A binder for this site on a bacterial RidA family protein faces a mixed chemical problem. It has to cover a loop rich in methionine, proline and tryptophan while accommodating exposed backbone groups and the charged side chains on and around a neighboring helix.

Target sequence: MAKTIEHVHWPDAPDMWMPYAPAIKVKGGTTVYLAGVTAAPVYHHHPHRPEEFDAMPSDMEGQARAALENLKRGLDAVGATFADIVTADRFLTDMEQQDALNRVWGEYFGDAKPTTTTVQVVRLATDPRCLVEINAVAVVD

Starting minibinder, 72 residues: SASAEDVSPKFREMMYRHFLKNARKGYSLEELREHLAFSFSAAGYAEEFEAAFEALVERARELGEAEEVLSQ

The predicted pose of the binder on its target:
Amino acid sequence: MAKTIEHVHWPDAPDMWMPYAPAIKVKGGTTVYLAGVTAAPVYHHHPHRPEEFDAMPSDMEGQARAALENLKRGLDAVGATFADIVTADRFLTDMEQQDALNRVWGEYFGDAKPTTTTVQVVRLATDPRCLVEINAVAVVD
Amino acid sequence: SASAEDVSPKFREMMYRHFLKNARKGYSLEELREHLAFSFSAAGYAEEFEAAFEALVERARELGEAEEVLSQ
């Protein structure tokens, strides 16, 4: 069944661009739950070997790009694009870095923005140097 | 100092399209400025907004676009 994705705006809000949609209505399609991604390599040893994470960028813009490229790998595997993502949660270790995340976010999502929640956490599970983790849900035909 | 070139080209183009679209809806230039200021800030470009908005308006004037708001 062909999907429909409708971006909903608040009826009394100014007509301006925002990095997220207030709501998204979905009818039909296949729902895809994507695993959380960070800037870390998607394949690494367990138990963790810290030196495998030394190549992660040290700044938020670099880590956001790496995380979104890892998300793109998951999207590609299911035949989706960023425009098929309907919601995303964003976990940061330092909220003062949100502007840097948003600059990269806008480059990847453009007008096809999902609903979002962004929160600060004490640390992320994969490696203490991780600055951001993104969890997303997409809908495909 | 912040310049328009510090804003990603994709975001600058997206904001230009939003400016033109909303100019046709009857918003004043001041309202459009306030809308774009919000959008630039939300996208992480608060410091670049003033320069980027000036460049956007100059582009519109050079191309003869958004005359509904720029010819007044």

All structures and binding effects described here are computed, not measured.

At the start, binder F11, M14, M15 and H18 from helix 1, with S39 and A43 from helix 2, gather around target W17. Binder H35 and F38 cover target P14, M16 and M18. Binder R17 and K25 form salt bridges with target D111 and D15, respectively, and the turn after helix 2 meets target N102 and R103. Each trial is compared with the working design, the best sequence so far.

## Trial 1: F38Y+S41V

F38Y+S41V is predicted to be neutral and is not kept. Tyrosine rests on target M16 and M18 as phenylalanine does, so the shared ring seems to do the work. Position 41 only grazes target D99, whether it is serine or valine.

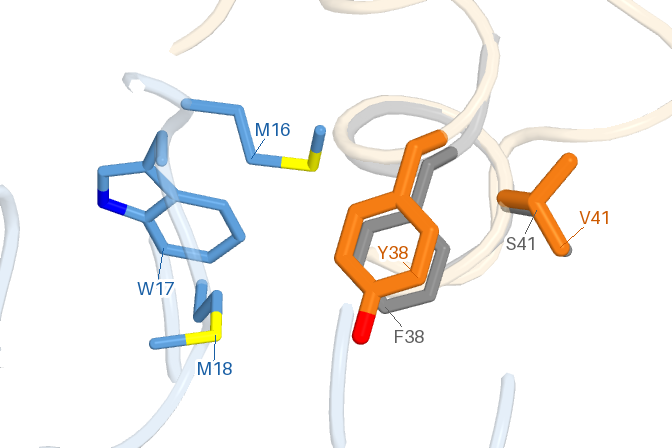
F38Y+S41V near target M16, W17 and M18, with old side chains in gray, new ones in orange and target residues in blue. Here and below, any dashes link polar atoms that lie close in one sampled model; the discussion ignores those that don't recur across predictions.

## Trial 2: Y27H+H35F

With Y27H+H35F, predicted binding is essentially unchanged, so the working design stays. Binder H27 hydrogen bonds to target D15, which the tyrosine hardly reaches. Binder F35 lies against target D15 and M16, where the histidine meets P14 and M16. An exposed hydrogen bond competes with water, which may be why the new one brings no net gain.

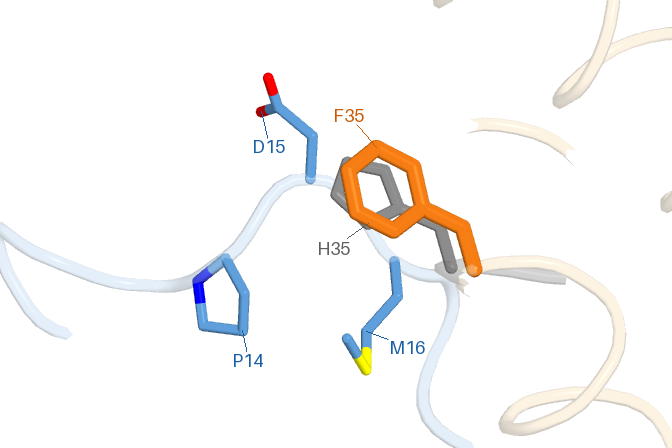
H35F beside target P14, D15 and M16.

## Trial 3: H18Y+G44Q

H18Y+G44Q is strongly disfavored by the calculation and is dropped. In the working design, H18 touches target W17 and hydrogen bonds to target D111, while the G44 backbone bonds to target R103. The variant has no reliable bound structure. Tyrosine may be too large, or the turn may need the backbone angles that glycine allows.

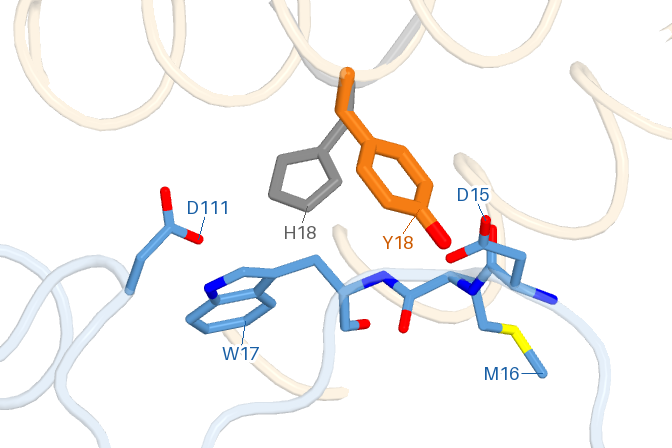
H18Y laid onto the earlier design's pose, with target D15, M16, W17 and D111.

## Trial 4: S8R+K25S

Predicted binding is weaker with S8R+K25S, which is set aside. Binder S8 originally sits against target E107, and K25 pairs with target D15. Serine cannot keep that salt bridge. Arginine could in principle form one with E107, but the variant's placement is too uncertain to show it.

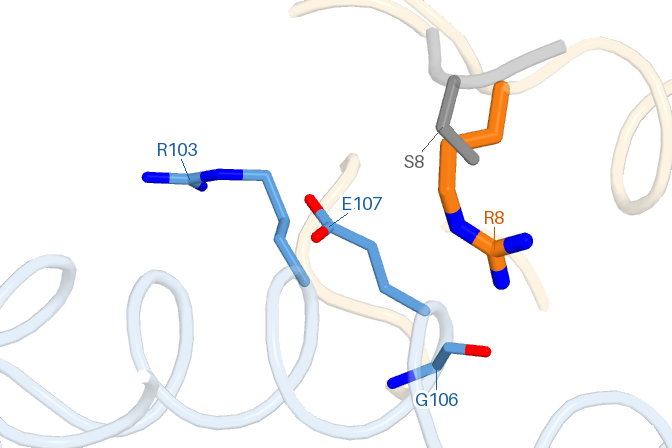
S8R near target R103, G106 and E107.

## Trial 5: R17E+S39L

R17E+S39L underperforms badly in silico and is rejected. No dependable pose emerges, but both mutations are chemically suspect. Glutamate puts a negative charge where binder R17 pairs with target D111. Leucine adds bulk and removes a hydroxyl where binder S39 nestles against target W17 and hydrogen bonds to its backbone.

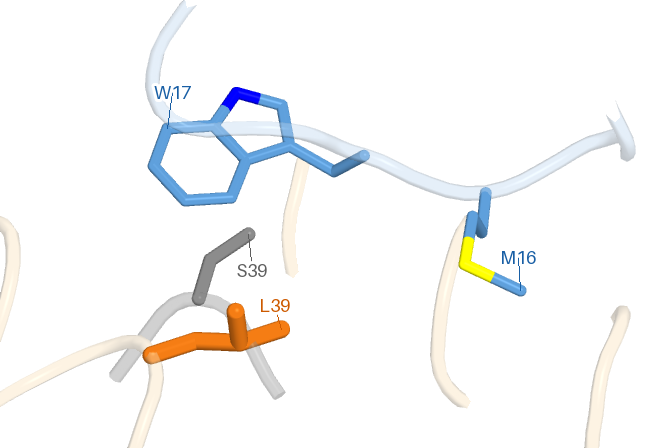
S39L next to target M16 and W17.

## Trial 6: N22V+G44R

N22V+G44R is predicted to be highly deleterious and is discarded. Binder N22 hydrogen bonds to the backbone of target D15, which a valine side chain cannot do, and the glycine facing target R103 again becomes a long residue. Without a trustworthy model of the complex, these remain two possible causes.

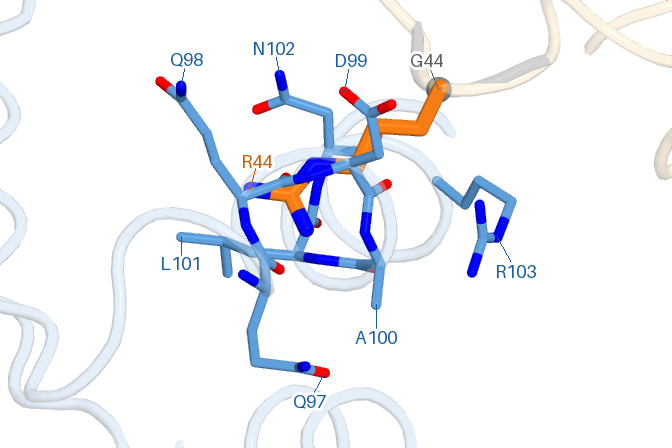
G44R laid onto the earlier design's pose, beside target Q97 through R103.

## Trial 7: Y27S+F38L

Y27S+F38L makes predicted binding much weaker, so neither mutation is kept. Binder Y27 only brushes target D15, whereas F38 covers target M16 and M18. Aromatic rings pack well against methionine, so losing this one is a plausible cost. However, the variant cannot be placed reliably, and Y27S may contribute.

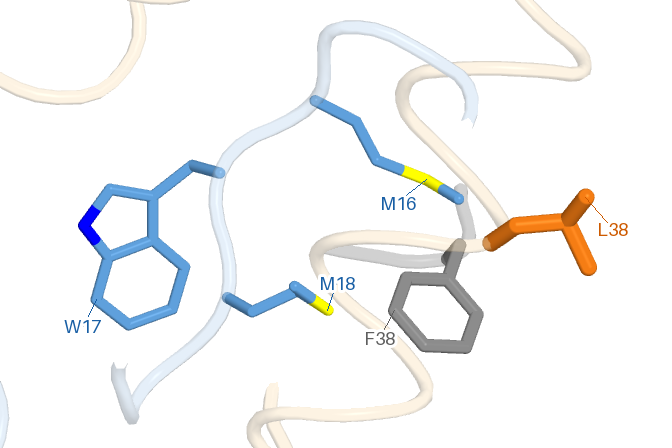
F38L laid onto the earlier design's pose, with target M16, W17 and M18.

## Trial 8: H35L+A55R

The calculation is indifferent to H35L+A55R, and the working design stands. Leucine at 35 retains target M16 and trades P14 for D15, while position 55 has no stable target contact before or after. Elsewhere, binder Y27 gains a hydrogen bond to target D15, H18 loses its bond to target D111, and A43 leaves target W17. These shifts may roughly cancel.

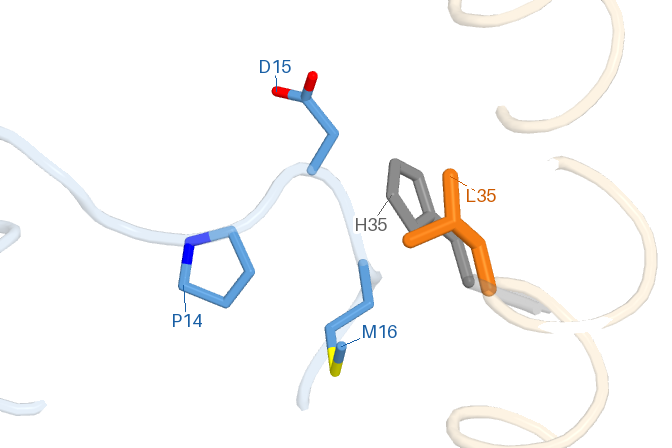
H35L beside target P14, D15 and M16.

## Trial 9: S41N+G44Q

S41N+G44Q is heavily disfavored in silico and is dropped. Binder S41 has only marginal contact with target D99, while the G44 backbone bonds to target R103, and the variant yields no credible pose. Three pairs that replace G44 now share a large predicted loss. That suggests the turn needs glycine, although none changes it alone.

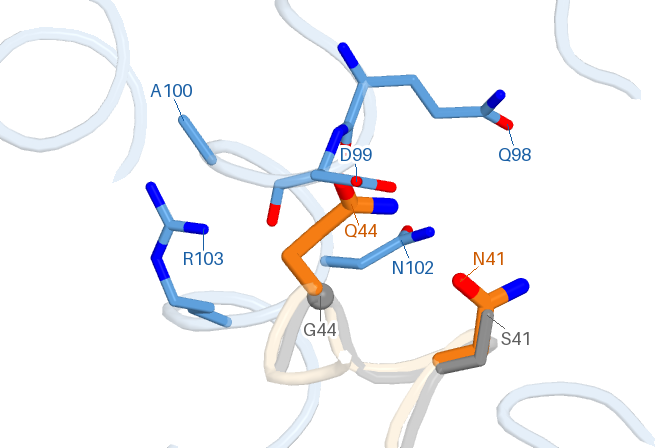
S41N+G44Q laid onto the earlier design's pose, near target D99, N102 and R103.

## Trial 10: S8H+Y45V

S8H+Y45V underperforms in silico and is not adopted. Binder Y45 lies against target R103, and S8 against target E107. Valine lacks the flat face that suits an arginine neighbor, and histidine may crowd position 8. Both explanations are tentative because the new geometry is unresolved.

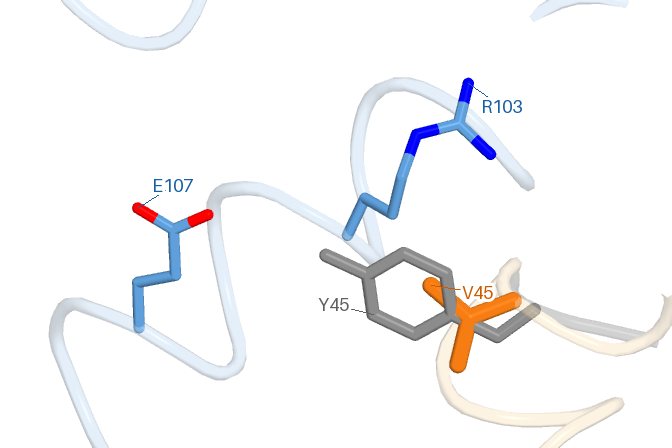
Y45V near target R103 and E107.

## Trial 11: H18V+N22R

Predicted binding is far weaker for H18V+N22R, which is rejected. Valine cannot reproduce the hydrogen bond from binder H18 to target D111, and arginine may be too long to replace N22 at the backbone of target D15. No convincing bound arrangement is available to check either idea.

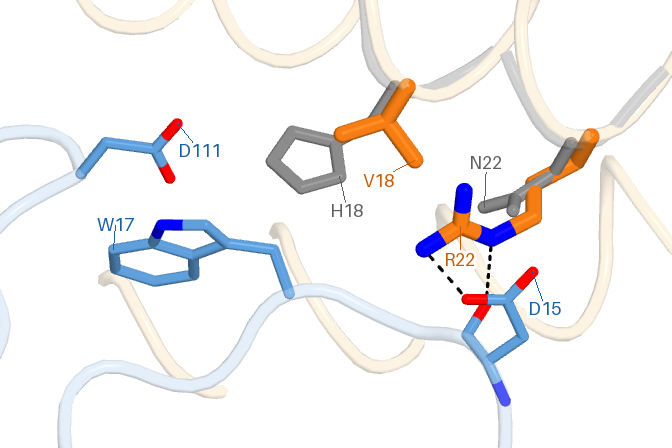
H18V+N22R with target D15, W17 and D111.

## Trial 12: M14Q+H35L

M14Q+H35L comes out neutral in the calculation and is not carried forward. Binder M14 contacts target W17, G110 and D111, and glutamine exchanges that packing for a hydrogen bond to D111. Binder L35 again meets target D15 and M16. Binder H18 moves its hydrogen bond from target D111 to the W17 backbone, Y27 bonds to target D15, and S8 and K10 stop packing against target E107. The new polar contacts may offset the lost packing.

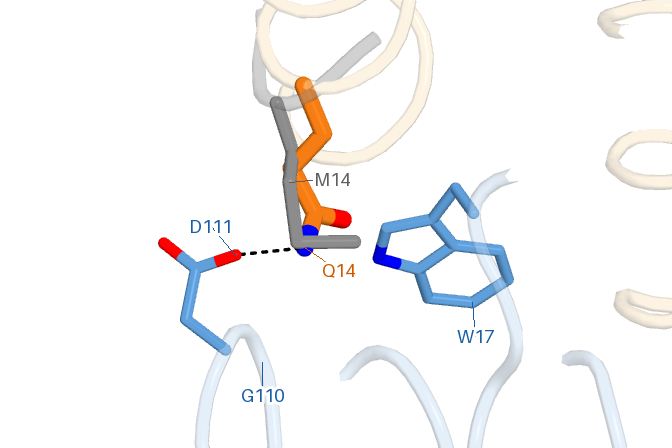
M14Q beside target W17, G110 and D111.

## Trial 13: H35F+A43G

H35F+A43G is strongly favored by the calculation and becomes the working design. Binder F35 covers target P14 and M16 as histidine does, but with a more hydrophobic ring. Binder G43 gives up alanine's contact with target W17 and keeps the backbone-to-backbone hydrogen bond with target R103. Binder K21 now touches target D15, while K25 loses its salt bridge there and A42 leaves target P19.

These contacts do not explain so large a gain. Removing a methyl group may let helix 2 seat more comfortably. The neutral result with H35F in trial 2 hints at a role for glycine, but neither mutation is isolated.

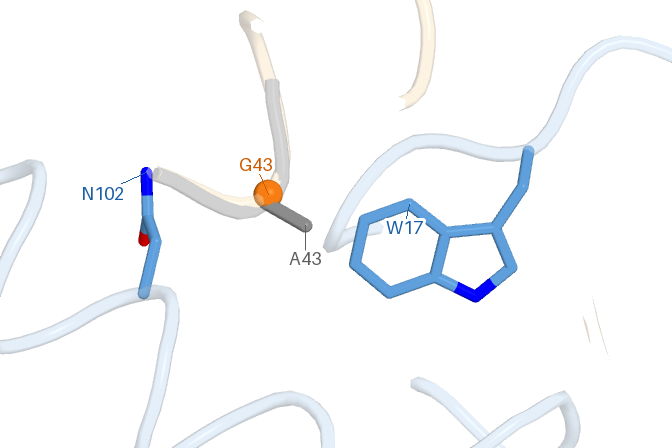
A43G with target W17 and N102.

## Trial 14: R17K+H18S

R17K+H18S performs about as well in silico as the new working design, which stays. Lysine loses the salt bridge to target D111. Serine keeps the hydrogen bonds that H18 makes to target D15 in this background, but loses target W17 and D111. Binder A42 picks up target M18. The links from positions 17 and 18 to D111 therefore appear dispensable here.

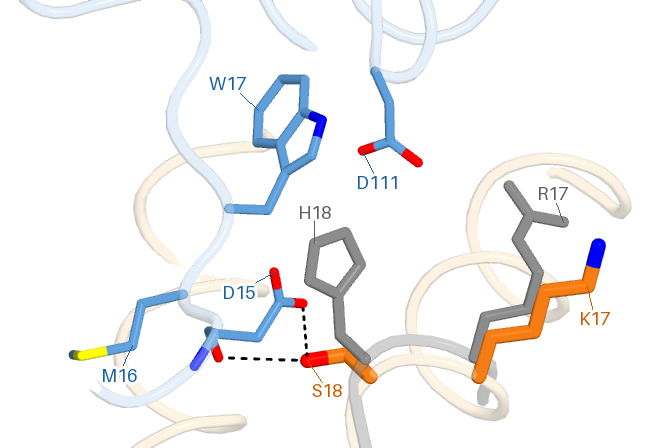
R17K+H18S near target D15, M16, W17 and D111.

## Trial 15: M14Q+G43A

M14Q+G43A is predicted to be severely deleterious and is discarded. Alanine regains contact with target W17 but loses the backbone bond to target R103, and glutamine again swaps packing for a bond to target D111. Binder K25 and Y27 engage target D15, while S8 and K10 lose their packing against target E107 and H18 its bond to D111. Since M14Q is tolerated in trial 12, the restored methyl is the likelier cause, though the backgrounds differ.

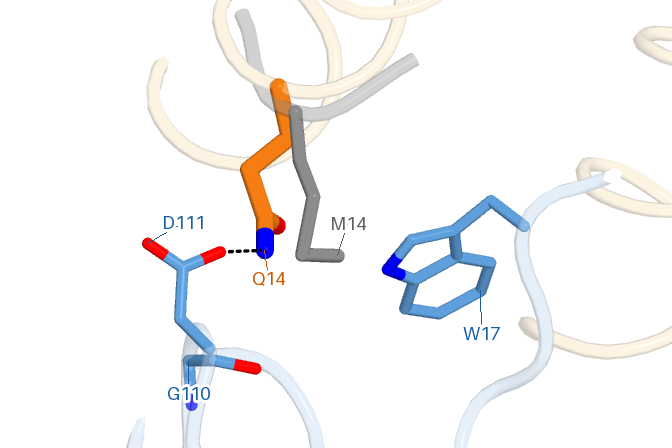
M14Q with target W17, G110 and D111.

## Trial 16: N22F+L63A

Predicted binding is stronger with N22F+L63A, and both mutations are kept. Phenylalanine replaces asparagine's hydrogen bond to the target D15 backbone with packing across target P14, D15 and M16. Binder K21 now bonds to that backbone instead of packing against D15, and A42 reaches target M18. Binder K10 loses its hydrogen bond to target E107, and Y27 its contact with target P14. Wider coverage of the loop plausibly explains the gain. Position 63 makes no persistent target contact, although an indirect effect of L63A is possible.

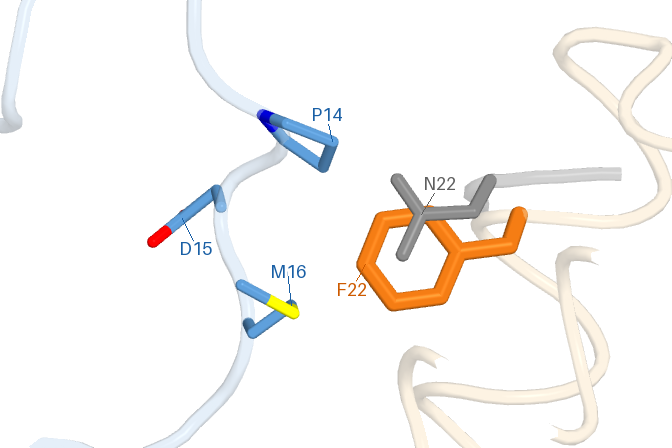
N22F against target P14, D15 and M16.

## What the target wants

The best design overall is N22F+H35F+A43G+L63A, which far outperforms the start in silico and has a confidently modelled interface.

Final sequence: SASAEDVSPKFREMMYRHFLKFARKGYSLEELREFLAFSFSAGGYAEEFEAAFEALVERAREAGEAEEVLSQ

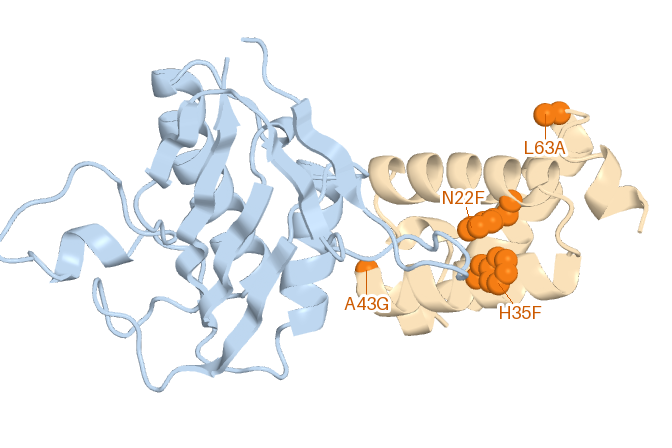
The final complex, with the target in pale blue, the binder in pale orange and side chains that differ from the start as orange spheres.

The predictions favor hydrophobic cover for the target loop: aromatic rings at binder positions 22, 35 and 38 over target P14 to M16, and binder F11, M14 and M15 around target W17. Of these, F11 and M15 are never varied. Polar partners complete the cover, with a small hydroxyl at binder 39 for the W17 backbone and lysine at 21 for the backbone and carboxylate of target D15.

Against target N102 and R103, the predictions favor a compact binder A42, G43 and G44 turn that bonds through its backbone, followed by aromatic Y45. Binder positions 14, 17, 18, 27 and 41 each accept some substitution in at least one setting.

Because the mutations come in pairs, the warnings are inferences. The calculations argue against adding side chains at binder 43 or 44, adding bulk at 8 or 39, removing the rings at 38 or 45, and placing an acid at 17 opposite target D111.